Mutating a minibinder against a Rickenella mellea PPPDE domain

The starting design is a 66-residue minibinder with four helices, the first three of which make most of its contacts with the target, a PPPDE domain-containing protein from Rickenella mellea. All structures and binding effects here are computed, not measured, and may be mistaken.

Target sequence: MSLNGIYVVTYARTSTGGGLFHWGIVIKTADAVKGVLYHAMQFPAWHYEEREHDFEASQTGVLALKIGNIPARWGPQQFNYLFKQIPVGDTPDFTCRVWVLRAVQLLVANNEAEYVLVCKGIIQCPNVEALEAEVKHKAGPVRNRVMLGGSSSVQISETSS

Starting design: MSDAEADALAEILSEKELEKAMRRRLIKTGKIPPFLIPDYINEVEDDDEDARAFKRFARRKAAKEQ

A model of the two together, with the target as the first chain:
């Protein structure tokens, strides 16, 4: 398992909330003690949050799915600058999952360098809908055991790199 | 309980039973993620003492977060 990467993360929710999962993005560098969580938070109202986070110590963490590597010159500040521009709570059907999919699309569309001739994104994810389906598929079985106090899972995406 | 035992038990429990188990565990740890606070504060059907106790716990955490 790699602790150096960009992860889509899920957390267990009740079925009566906005879905079975809360969604976010975690980055974790090998030399950092904790990762950094980026997500849209609905409490007290919808807002963007960036904070230090230990996913594996979370009581509700379900799946951490590695979707790419952290660019050599990037740290939490670069990701925060990119992600803080994502609209939050802008539509009646907005959810934390919608926020994460917007974040993934930004990671696909942006690169470490501002070269027009270099079209390589921060991550390689040609089908974001397939990534969303992969997250749901892999997180579903793990959610149920986590609700009973079982372990979270850290996995590598088959649809994003 | 091992992950294999938890997986096996999860196959036979209803969603309602899973949610009850999670509520009890989160109360014991004293840690409720902020994204769960609205779910539990806004629930209307507190027909048992465990659910009411958890709702009070969530409200206390919400007050401290503000």
């Amino acid at each position: 398992m790699s602790l150096n990467g960009i992860y889509v993360v899920t957390y267990a929710r009740t079925s009566t909330g906005g879905g079975l999962f809360h969604w976010g993005i975690v980055i974790k560098t090998a030399d950092a003690v904790k990762g950094v969580l980026y997500h849209a938070m609905q409490f007290p109202a919808w807002h963007y949050e960036e904070r230090e986070h230990d996913f594996e110590a979370s009581q509700t963490g379900v799946l951490a799915l590695k979707i790419g590597n952290i660019p050599a010159r990037w740290g939490p500040q670069q990701f925060n600058y990119l992600f803080k521009q994502i609209p939050v709570g802008d539509t009646p059907d907005f959810t934390c999952r919608v926020w994460v999919l917007r974040a993934v699309q930004l990671l696909v569309a942006n690169n470490e360098a501002e070269y027009v001739l270099v079209c390589k994104g921060i991550i390689q994810c040609p089908n974001v809908e397939a990534l969303e389906a992969e997250v749901k598929h892999k997180a579903g079985p793990v959610r149920n055991r986590v609700m009973l106090g079982g372990s979270s899972s850290v996995q590598i995406s088959e649809t994003s790199s | 309980m091992s992950d294999a035992e938890a997986d096996a038990l999860a196959e036979i429990l209803s969603e309602k039973e899973l949610e009850k188990a999670m509520r009890r565990r989160l109360i014991k740890t004293g840690k409720i993620p902020p994204f769960l606070i609205p779910d539990y504060i806004n629930e209307v059907e507190d027909d048992d003492e465990d659910a009411r106790a958890f709702k009070r716990f969530a409200r206390r955490k919400a007050a401290k977060e503000q």

The binder's first helix lies along the target's Asn144, Arg145 and Leu148. Its second runs past target Ser15, Met147 and Gln59. Its third sets Phe35 against target Tyr11, His22 and Met41, and also meets target Arg13 and Phe43. Each trial mutates the binder and is compared with the reference, the best design so far, which at first is the starting design.

Trial 1 combines Leu9Ser, Glu15Val and Phe35Met. Leu9 rests on target Leu148, Glu15 touches Ser15 and forms a salt bridge with Arg143, and Phe35 sits among Tyr11, Arg13, His22 and Met41. This variant is predicted to be a weaker binder than the reference and is dropped. The pose shifts, Ser9 and Val15 only graze the target, and Met35 moves toward target Leu37, His39, Arg51 and His53. Losing a nonpolar contact, a charge pair or the ring could each contribute.

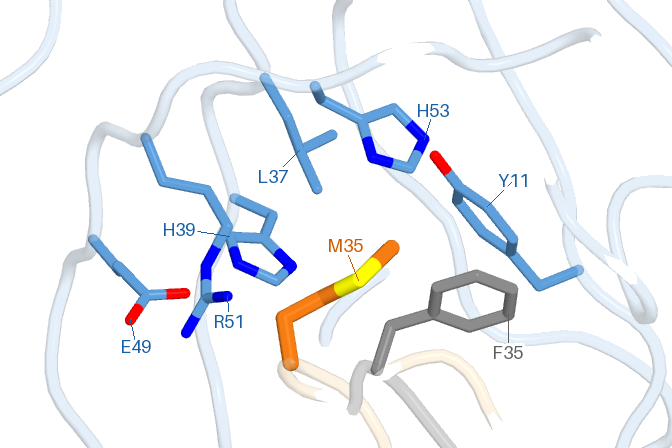
Phe35Met near target Tyr11, Leu37, His39 and His53, with the old binder laid onto the new pose; in close-ups the old side chain is gray, the new one orange and target residues blue. Only one of the repeated predictions is pictured each time, with dashes for its possible hydrogen bonds; only those that persist from model to model count as bonds in the text.

Trial 2 makes Thr29Val, where the threonine leans on target Gln59. In the model, the variant seems to bind about as strongly as the reference, which stays. Valine is similar in shape and keeps the contact, suggesting that the hydroxyl contributes little.

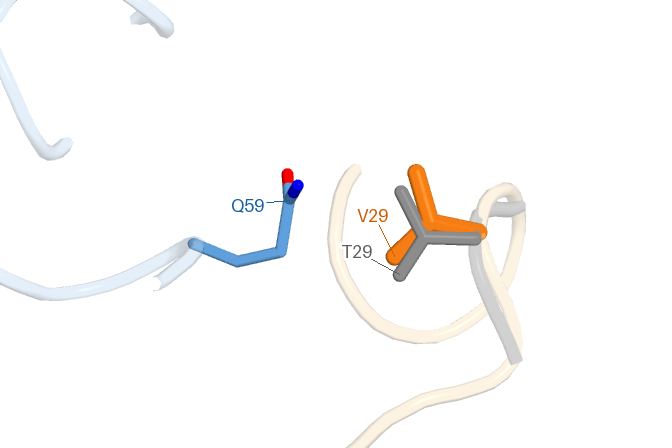
Thr29Val beside target Gln59.

Trial 3 makes Leu9Phe, Glu15Ala and Arg25Val. Leu9 and Glu15 meet target Leu148 and Arg143, while Arg25 hydrogen-bonds to Gln59 and the Val146 backbone. The binder bearing these mutations is predicted to engage the target less tightly than the reference does, and is set aside. Phe9 only brushes Leu148, Ala15 loses contact, and Val25 retains just a touch on Gly149. The missing polar bonds are a plausible cause, though no mutation is isolated.

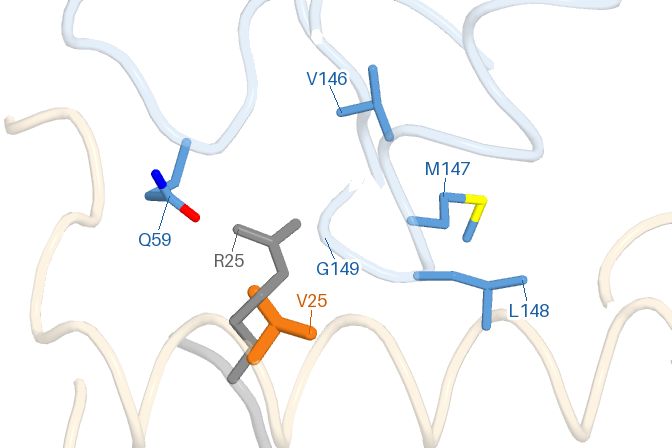
Arg25Val with target Gln59 and Val146 through Gly149.

Trial 4 brings together Asp7Ser, Ala10Lys and Tyr40Lys. Asp7 pairs with target Arg145, Ala10 sits against Asn144, and Tyr40 lies on Thr14. The variant is a far weaker binder by prediction and is discarded. Its placement is too uncertain to read contacts from. Removing an acid and adding lysines may be unfavorable near the target's arginines, and Lys10 may not fit where alanine did.

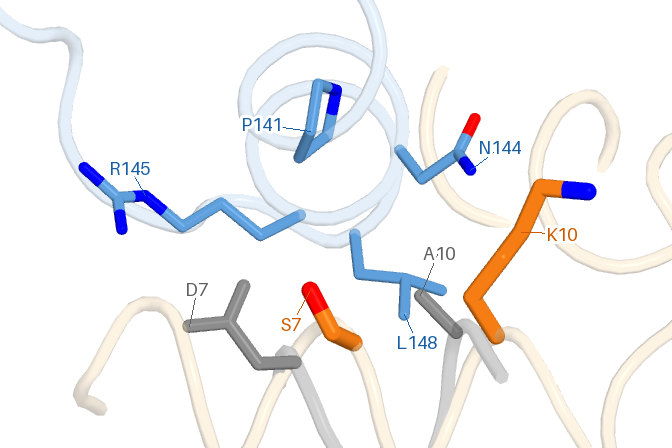
Asp7Ser and Ala10Lys near target Asn144 and Arg145, with the variant laid onto the earlier design's pose.

Trial 5 makes Phe35Asp alone, replacing the ring that touches target Tyr11, Arg13, His22 and Met41. The variant appears in the model to bind less strongly than the reference, so Phe35 stays. Aspartate reaches only His22, and neighboring Pro34 loses target Met41. A short, charged side chain probably cannot cover this largely aromatic and nonpolar patch and is costly to shield from water.

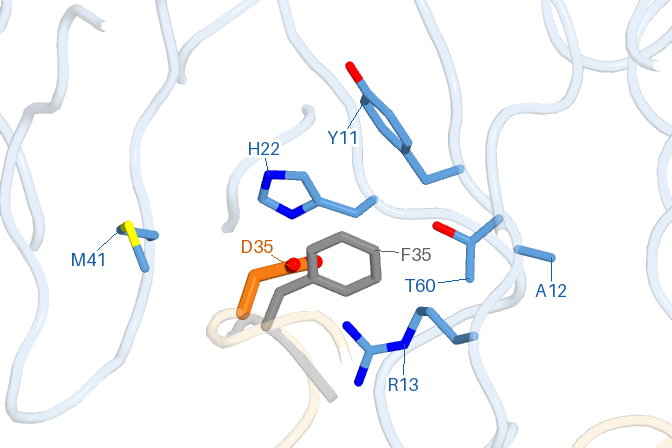
Phe35Asp among target Tyr11, Arg13, His22 and Met41.

Trial 6 combines Ala6Glu, Arg25Met and Phe35Tyr. Ala6 touches target Arg145, Arg25 bonds to Gln59 and Val146, and Phe35 occupies the Tyr11 patch. This binder is expected to engage the target far less tightly than the reference does and is not kept. The model cannot place it reliably. Methionine cannot supply arginine's hydrogen bonds, which is one possible cause among the three changes.

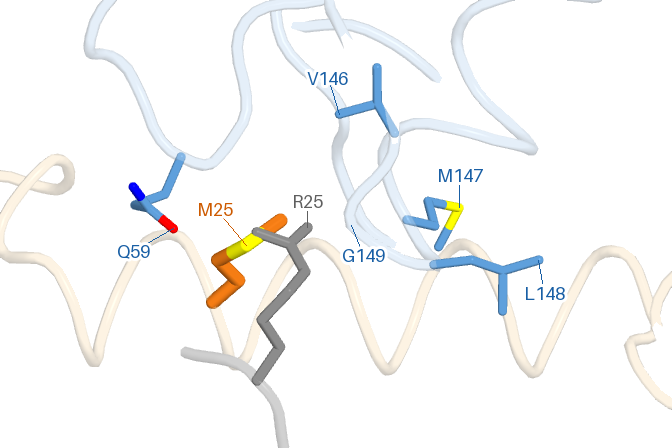
Arg25Met near target Gln59 and Val146, with the variant laid onto the earlier design's pose.

Trial 7 makes Asp3Glu, Glu15Asp and Phe35Tyr. Asp3 touches target Arg145 and hydrogen-bonds to Ser151, Glu15 pairs with Arg143, and Phe35 lies in its patch. The variant is a weaker predicted binder, leaving the reference unchanged. Tyr35 keeps the ring's contacts and adds hydrogen bonds to target Thr60 and the Ala12 backbone. Glu3 pairs with Arg145 while Asp7 lets go, and the shorter Asp15 loses contact while Glu19 takes over Arg143. Reach may matter as well as charge, but the contacts do not clearly explain the loss.

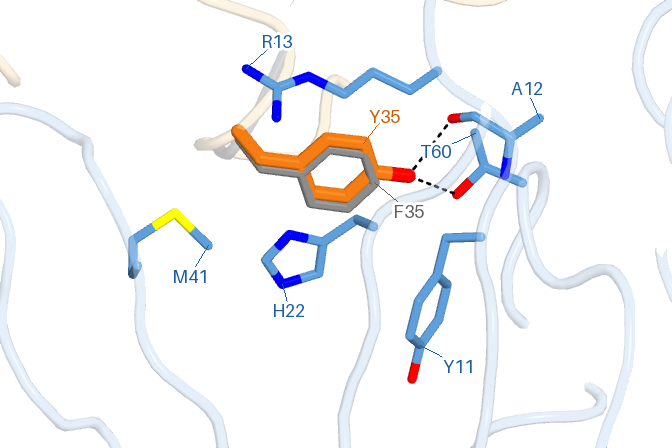
Phe35Tyr with target Tyr11, Ala12, His22 and Thr60.

Trial 8 makes Met22Tyr, at a residue lying against target Met147. The variant seems, by computation, to bind about as strongly as the reference and is not adopted. Tyrosine adds contacts with target Ala12 and Thr60, including a hydrogen bond to the Ala12 backbone, but binder Leu18 loses Met147. Gain and loss may cancel.

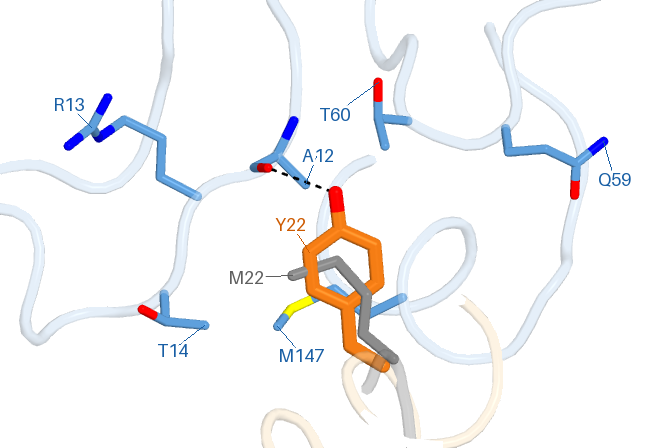
Met22Tyr with target Ala12, Thr60 and Met147.

Trial 9 makes Glu43Met, where the glutamate just grazes target Thr16. The binder bearing it is predicted to engage the target about as tightly as the reference does, so Glu43 remains. Methionine reaches target Arg13, Ser15, Gly18 and Phe43, while binder Glu19 loses its hydrogen bonds to Ser15. Wider contact does not by itself improve the prediction.

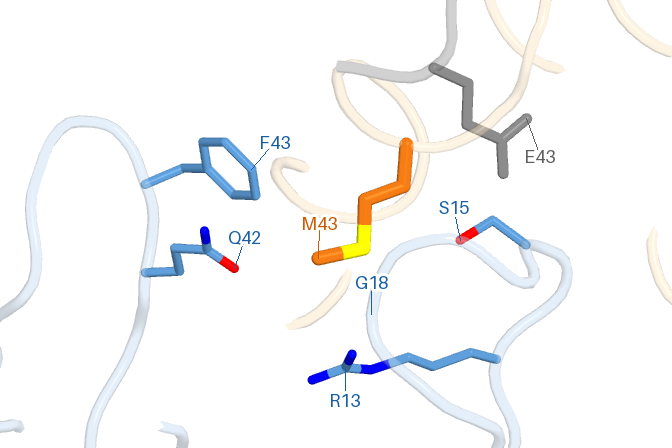
Glu43Met near target Arg13, Ser15, Gly18 and Phe43, with the old binder laid onto the new pose.

Trial 10 combines Ile12Ser, Pro33Asp and Asp39Tyr. Ile12 has no lasting contact, Pro33 rests on target Thr60, and Asp39 pairs with Arg13 and hydrogen-bonds to Thr14. This variant is predicted to be a stronger binder and becomes the reference, with all three mutations. Ser12 stays off the target. Asp33 hydrogen-bonds to target Ser58, which proline's side chain cannot do. Tyr39 spreads over Arg13, Met41, Gln42 and Phe43 and bonds to the Gln42 backbone. Either new interaction could account for the gain.

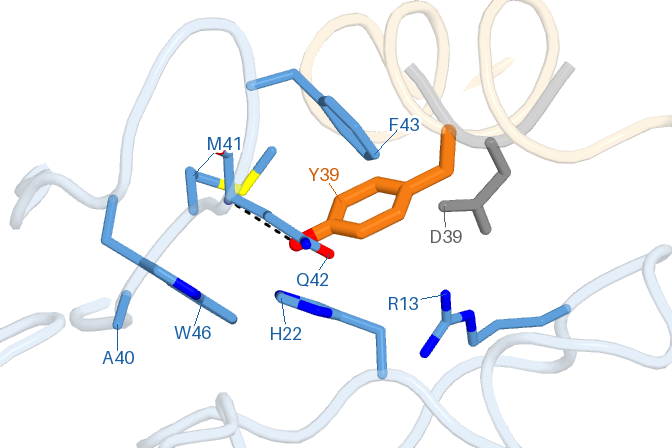
Asp39Tyr with target Arg13, Met41, Gln42 and Phe43, the old binder laid onto the new pose.

Trial 11 makes Asn42Lys, at a residue touching target Phe43 in the new reference. The model suggests that the variant binds more strongly, and Lys42 is carried forward. Lysine also lies against Phe43, where its long chain and positive charge may suit the ring. The effect could instead be indirect, since binder Leu36 moves from target Thr60 to Tyr11 and Tyr40 gains a hydrogen bond to the Ala12 backbone.

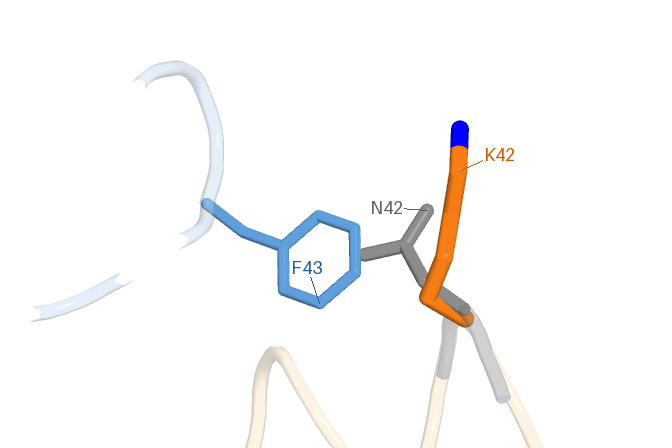
Asn42Lys beside target Phe43.

Trial 12 makes Pro38Trp, where the proline also touches target Phe43. This binder is expected to engage the target about as tightly as the reference does and is not retained. Tryptophan keeps the Phe43 contact, while binder Tyr39 loses Met41. Extra aromatic bulk appears to offer little here.

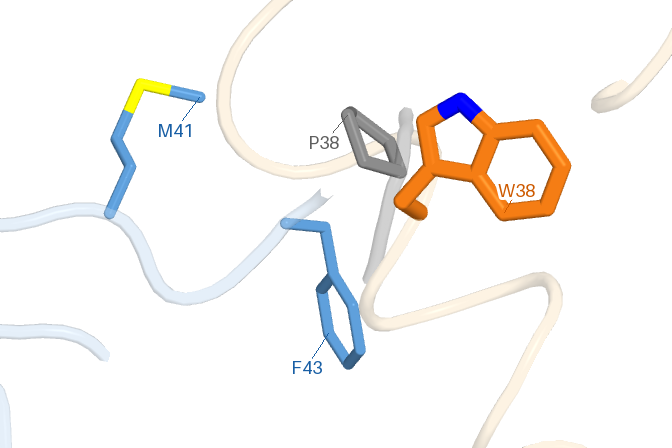
Pro38Trp near target Met41 and Phe43.

Trial 13 makes Arg23Tyr, Pro38Gln and Tyr39Asp. In the reference, Arg23 has no consistent contact, Pro38 touches target Phe43, and Tyr39 spans Arg13, His22 and Met41 through Phe43. The variant is a stronger predicted binder and replaces the reference. Tyr23 rests on target Thr14, Gln38 keeps Phe43, and the restored Asp39 renews its salt bridge with Arg13. Binder Glu43 also gains Arg13 and a hydrogen bond to the Thr14 backbone. Position 39 has now changed in both directions within improving sets, so neither residue is shown to be superior, and the accompanying mutations may carry the gains.

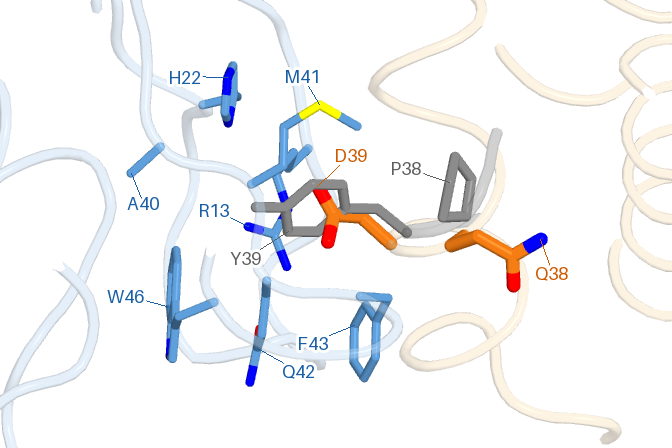
Tyr39Asp and Pro38Gln with target Arg13, Met41, Gln42 and Phe43.

Trial 14 makes Ala21Leu, where alanine only skims target Met147 and Leu148. The variant seems to bind about as strongly as the reference in the model, and Ala21 stays. Leucine makes fuller contact with Leu148, but perhaps adds little because other binder leucines already cover it.

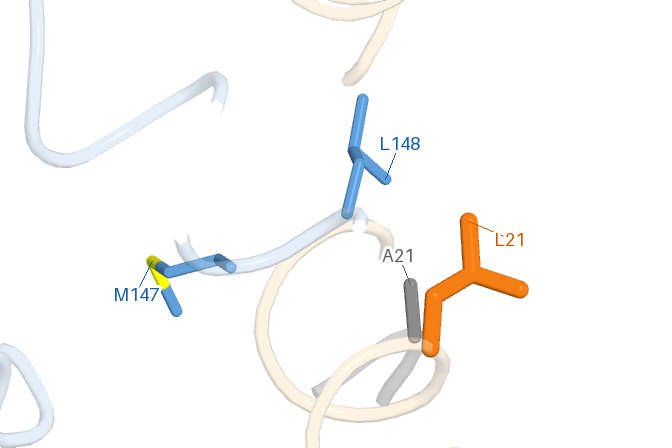
Ala21Leu beside target Met147 and Leu148.

Trial 15 combines Asp3Ala, Glu15Lys and Leu18Ile. Asp3 bonds to target Ser151, Glu15 pairs with Arg143, and Leu18 lies on Asn144, Met147 and Leu148. The binder bearing them is predicted to engage the target less tightly than the reference does and is dropped. Ile18 keeps the same partners, but Ala3 loses the hydrogen bonds and Lys15 makes no lasting contact. The lost acids are the likelier cause, especially as lysine puts a like charge near Arg143.

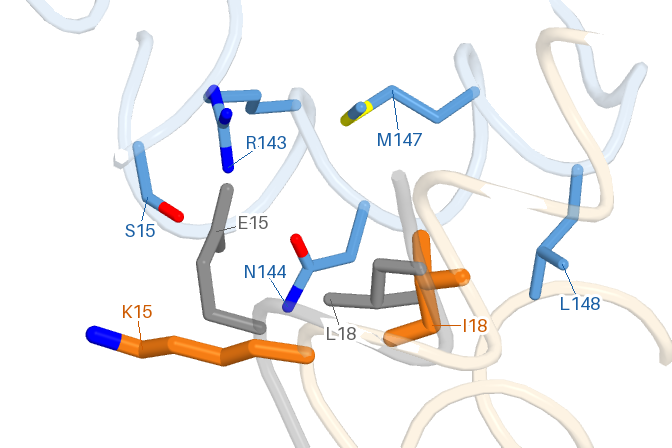
Leu18Ile and Glu15Lys near target Ser15, Arg143, Asn144, Met147 and Leu148.

Trial 16 makes Asp3Ser, Ala6Ile and Phe35Met. Asp3 bonds to target Ser151, Ala6 touches Arg145, and Phe35 now sits among Tyr11, His22, Leu37, His39, Met41, Arg51 and His53. This variant is computed to be a weaker binder, so the reference stands. Ile6 extends to target Leu148 and Gly150, but Ser3 disengages and Met35 gives up His22 and Arg51. The lost hydrogen bonds and ring may outweigh the added packing.

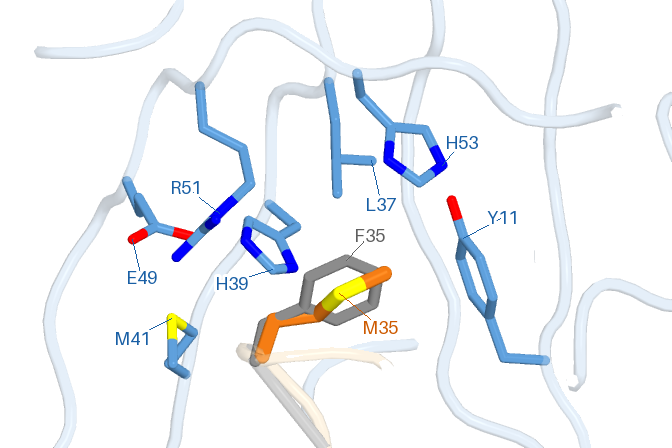
Phe35Met among target Tyr11, Leu37, His39, Met41, Arg51 and His53.

Trial 17 makes Arg25Met, Leu26Arg and Gln38Leu. Arg25 hydrogen-bonds to the backbone of target Gln59, Val146 and Met147, Leu26 touches Gln59 and Thr60, and Gln38 meets Phe43. The variant appears by prediction to bind far less strongly and is discarded. Met25 only brushes the target, Arg26 keeps Thr60 but loses Gln59, and Leu38 still meets Phe43. Losing Arg25's hydrogen bonds is a likely contributor, consistent with its earlier replacements, although it never changes alone.

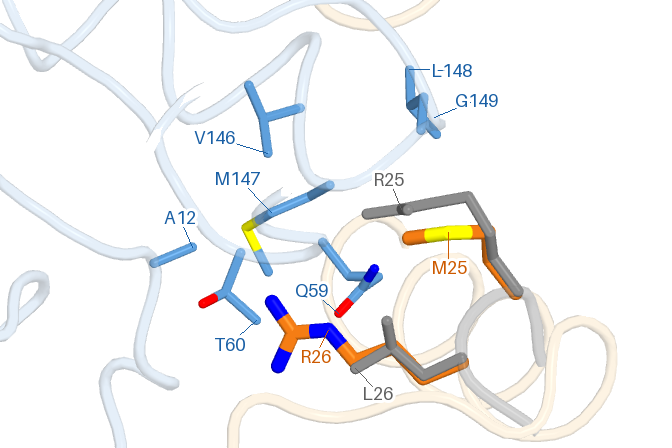
Arg25Met and Leu26Arg near target Gln59, Thr60, Val146 and Met147.

The best design overall comes from trial 13. It carries Ile12Ser, Arg23Tyr, Pro33Asp, Pro38Gln and Asn42Lys, with position 39 back at aspartate. It is predicted to bind far better than the starting design, and its interface is modelled with confidence.

Final design: MSDAEADALAESLSEKELEKAMYRRLIKTGKIDPFLIQDYIKEVEDDDEDARAFKRFARRKAAKEQ

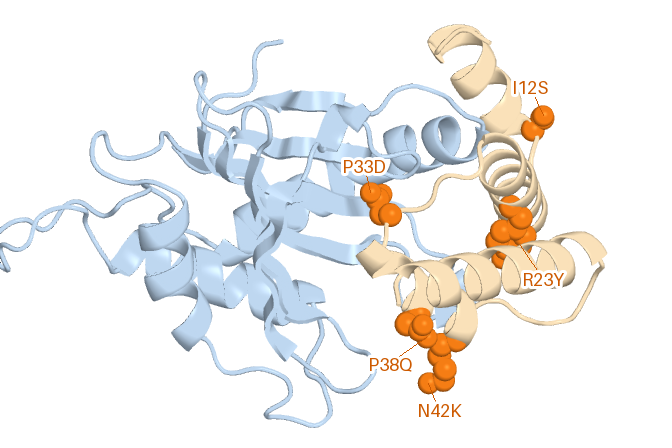
The whole final complex, with the target pale blue, the binder pale orange and side chains that differ from the start as orange spheres.

The predictions favor a binder that keeps phenylalanine at position 35, against target Tyr11, His22 and Met41, and arginine at 25, bonding to the backbone of Gln59, Val146 and Met147. They favor acids facing the target's arginines, with Asp3 and Asp7 at Arg145 and Glu15 at Arg143, and the best design also pairs Asp39 and Glu43 with Arg13. Leu9, Leu13, Leu18 and Met22 supply nonpolar cover for target Met147 and Leu148. Lys42 beside target Phe43 is the only gain traced to a single mutation, while Asp33 near Ser58 and Thr60, Tyr23 on Thr14 and Gln38 on Phe43 are supported only as parts of sets.

The predictions argue against aspartate at 35 and, on evidence from combined mutations only, against nonpolar residues at 25 or replacing the acids at 3, 7 and 15, even with the other acid at 3 and 15. Adding bulk at 21, 22 or 38, or a methionine at 43, brings no predicted benefit.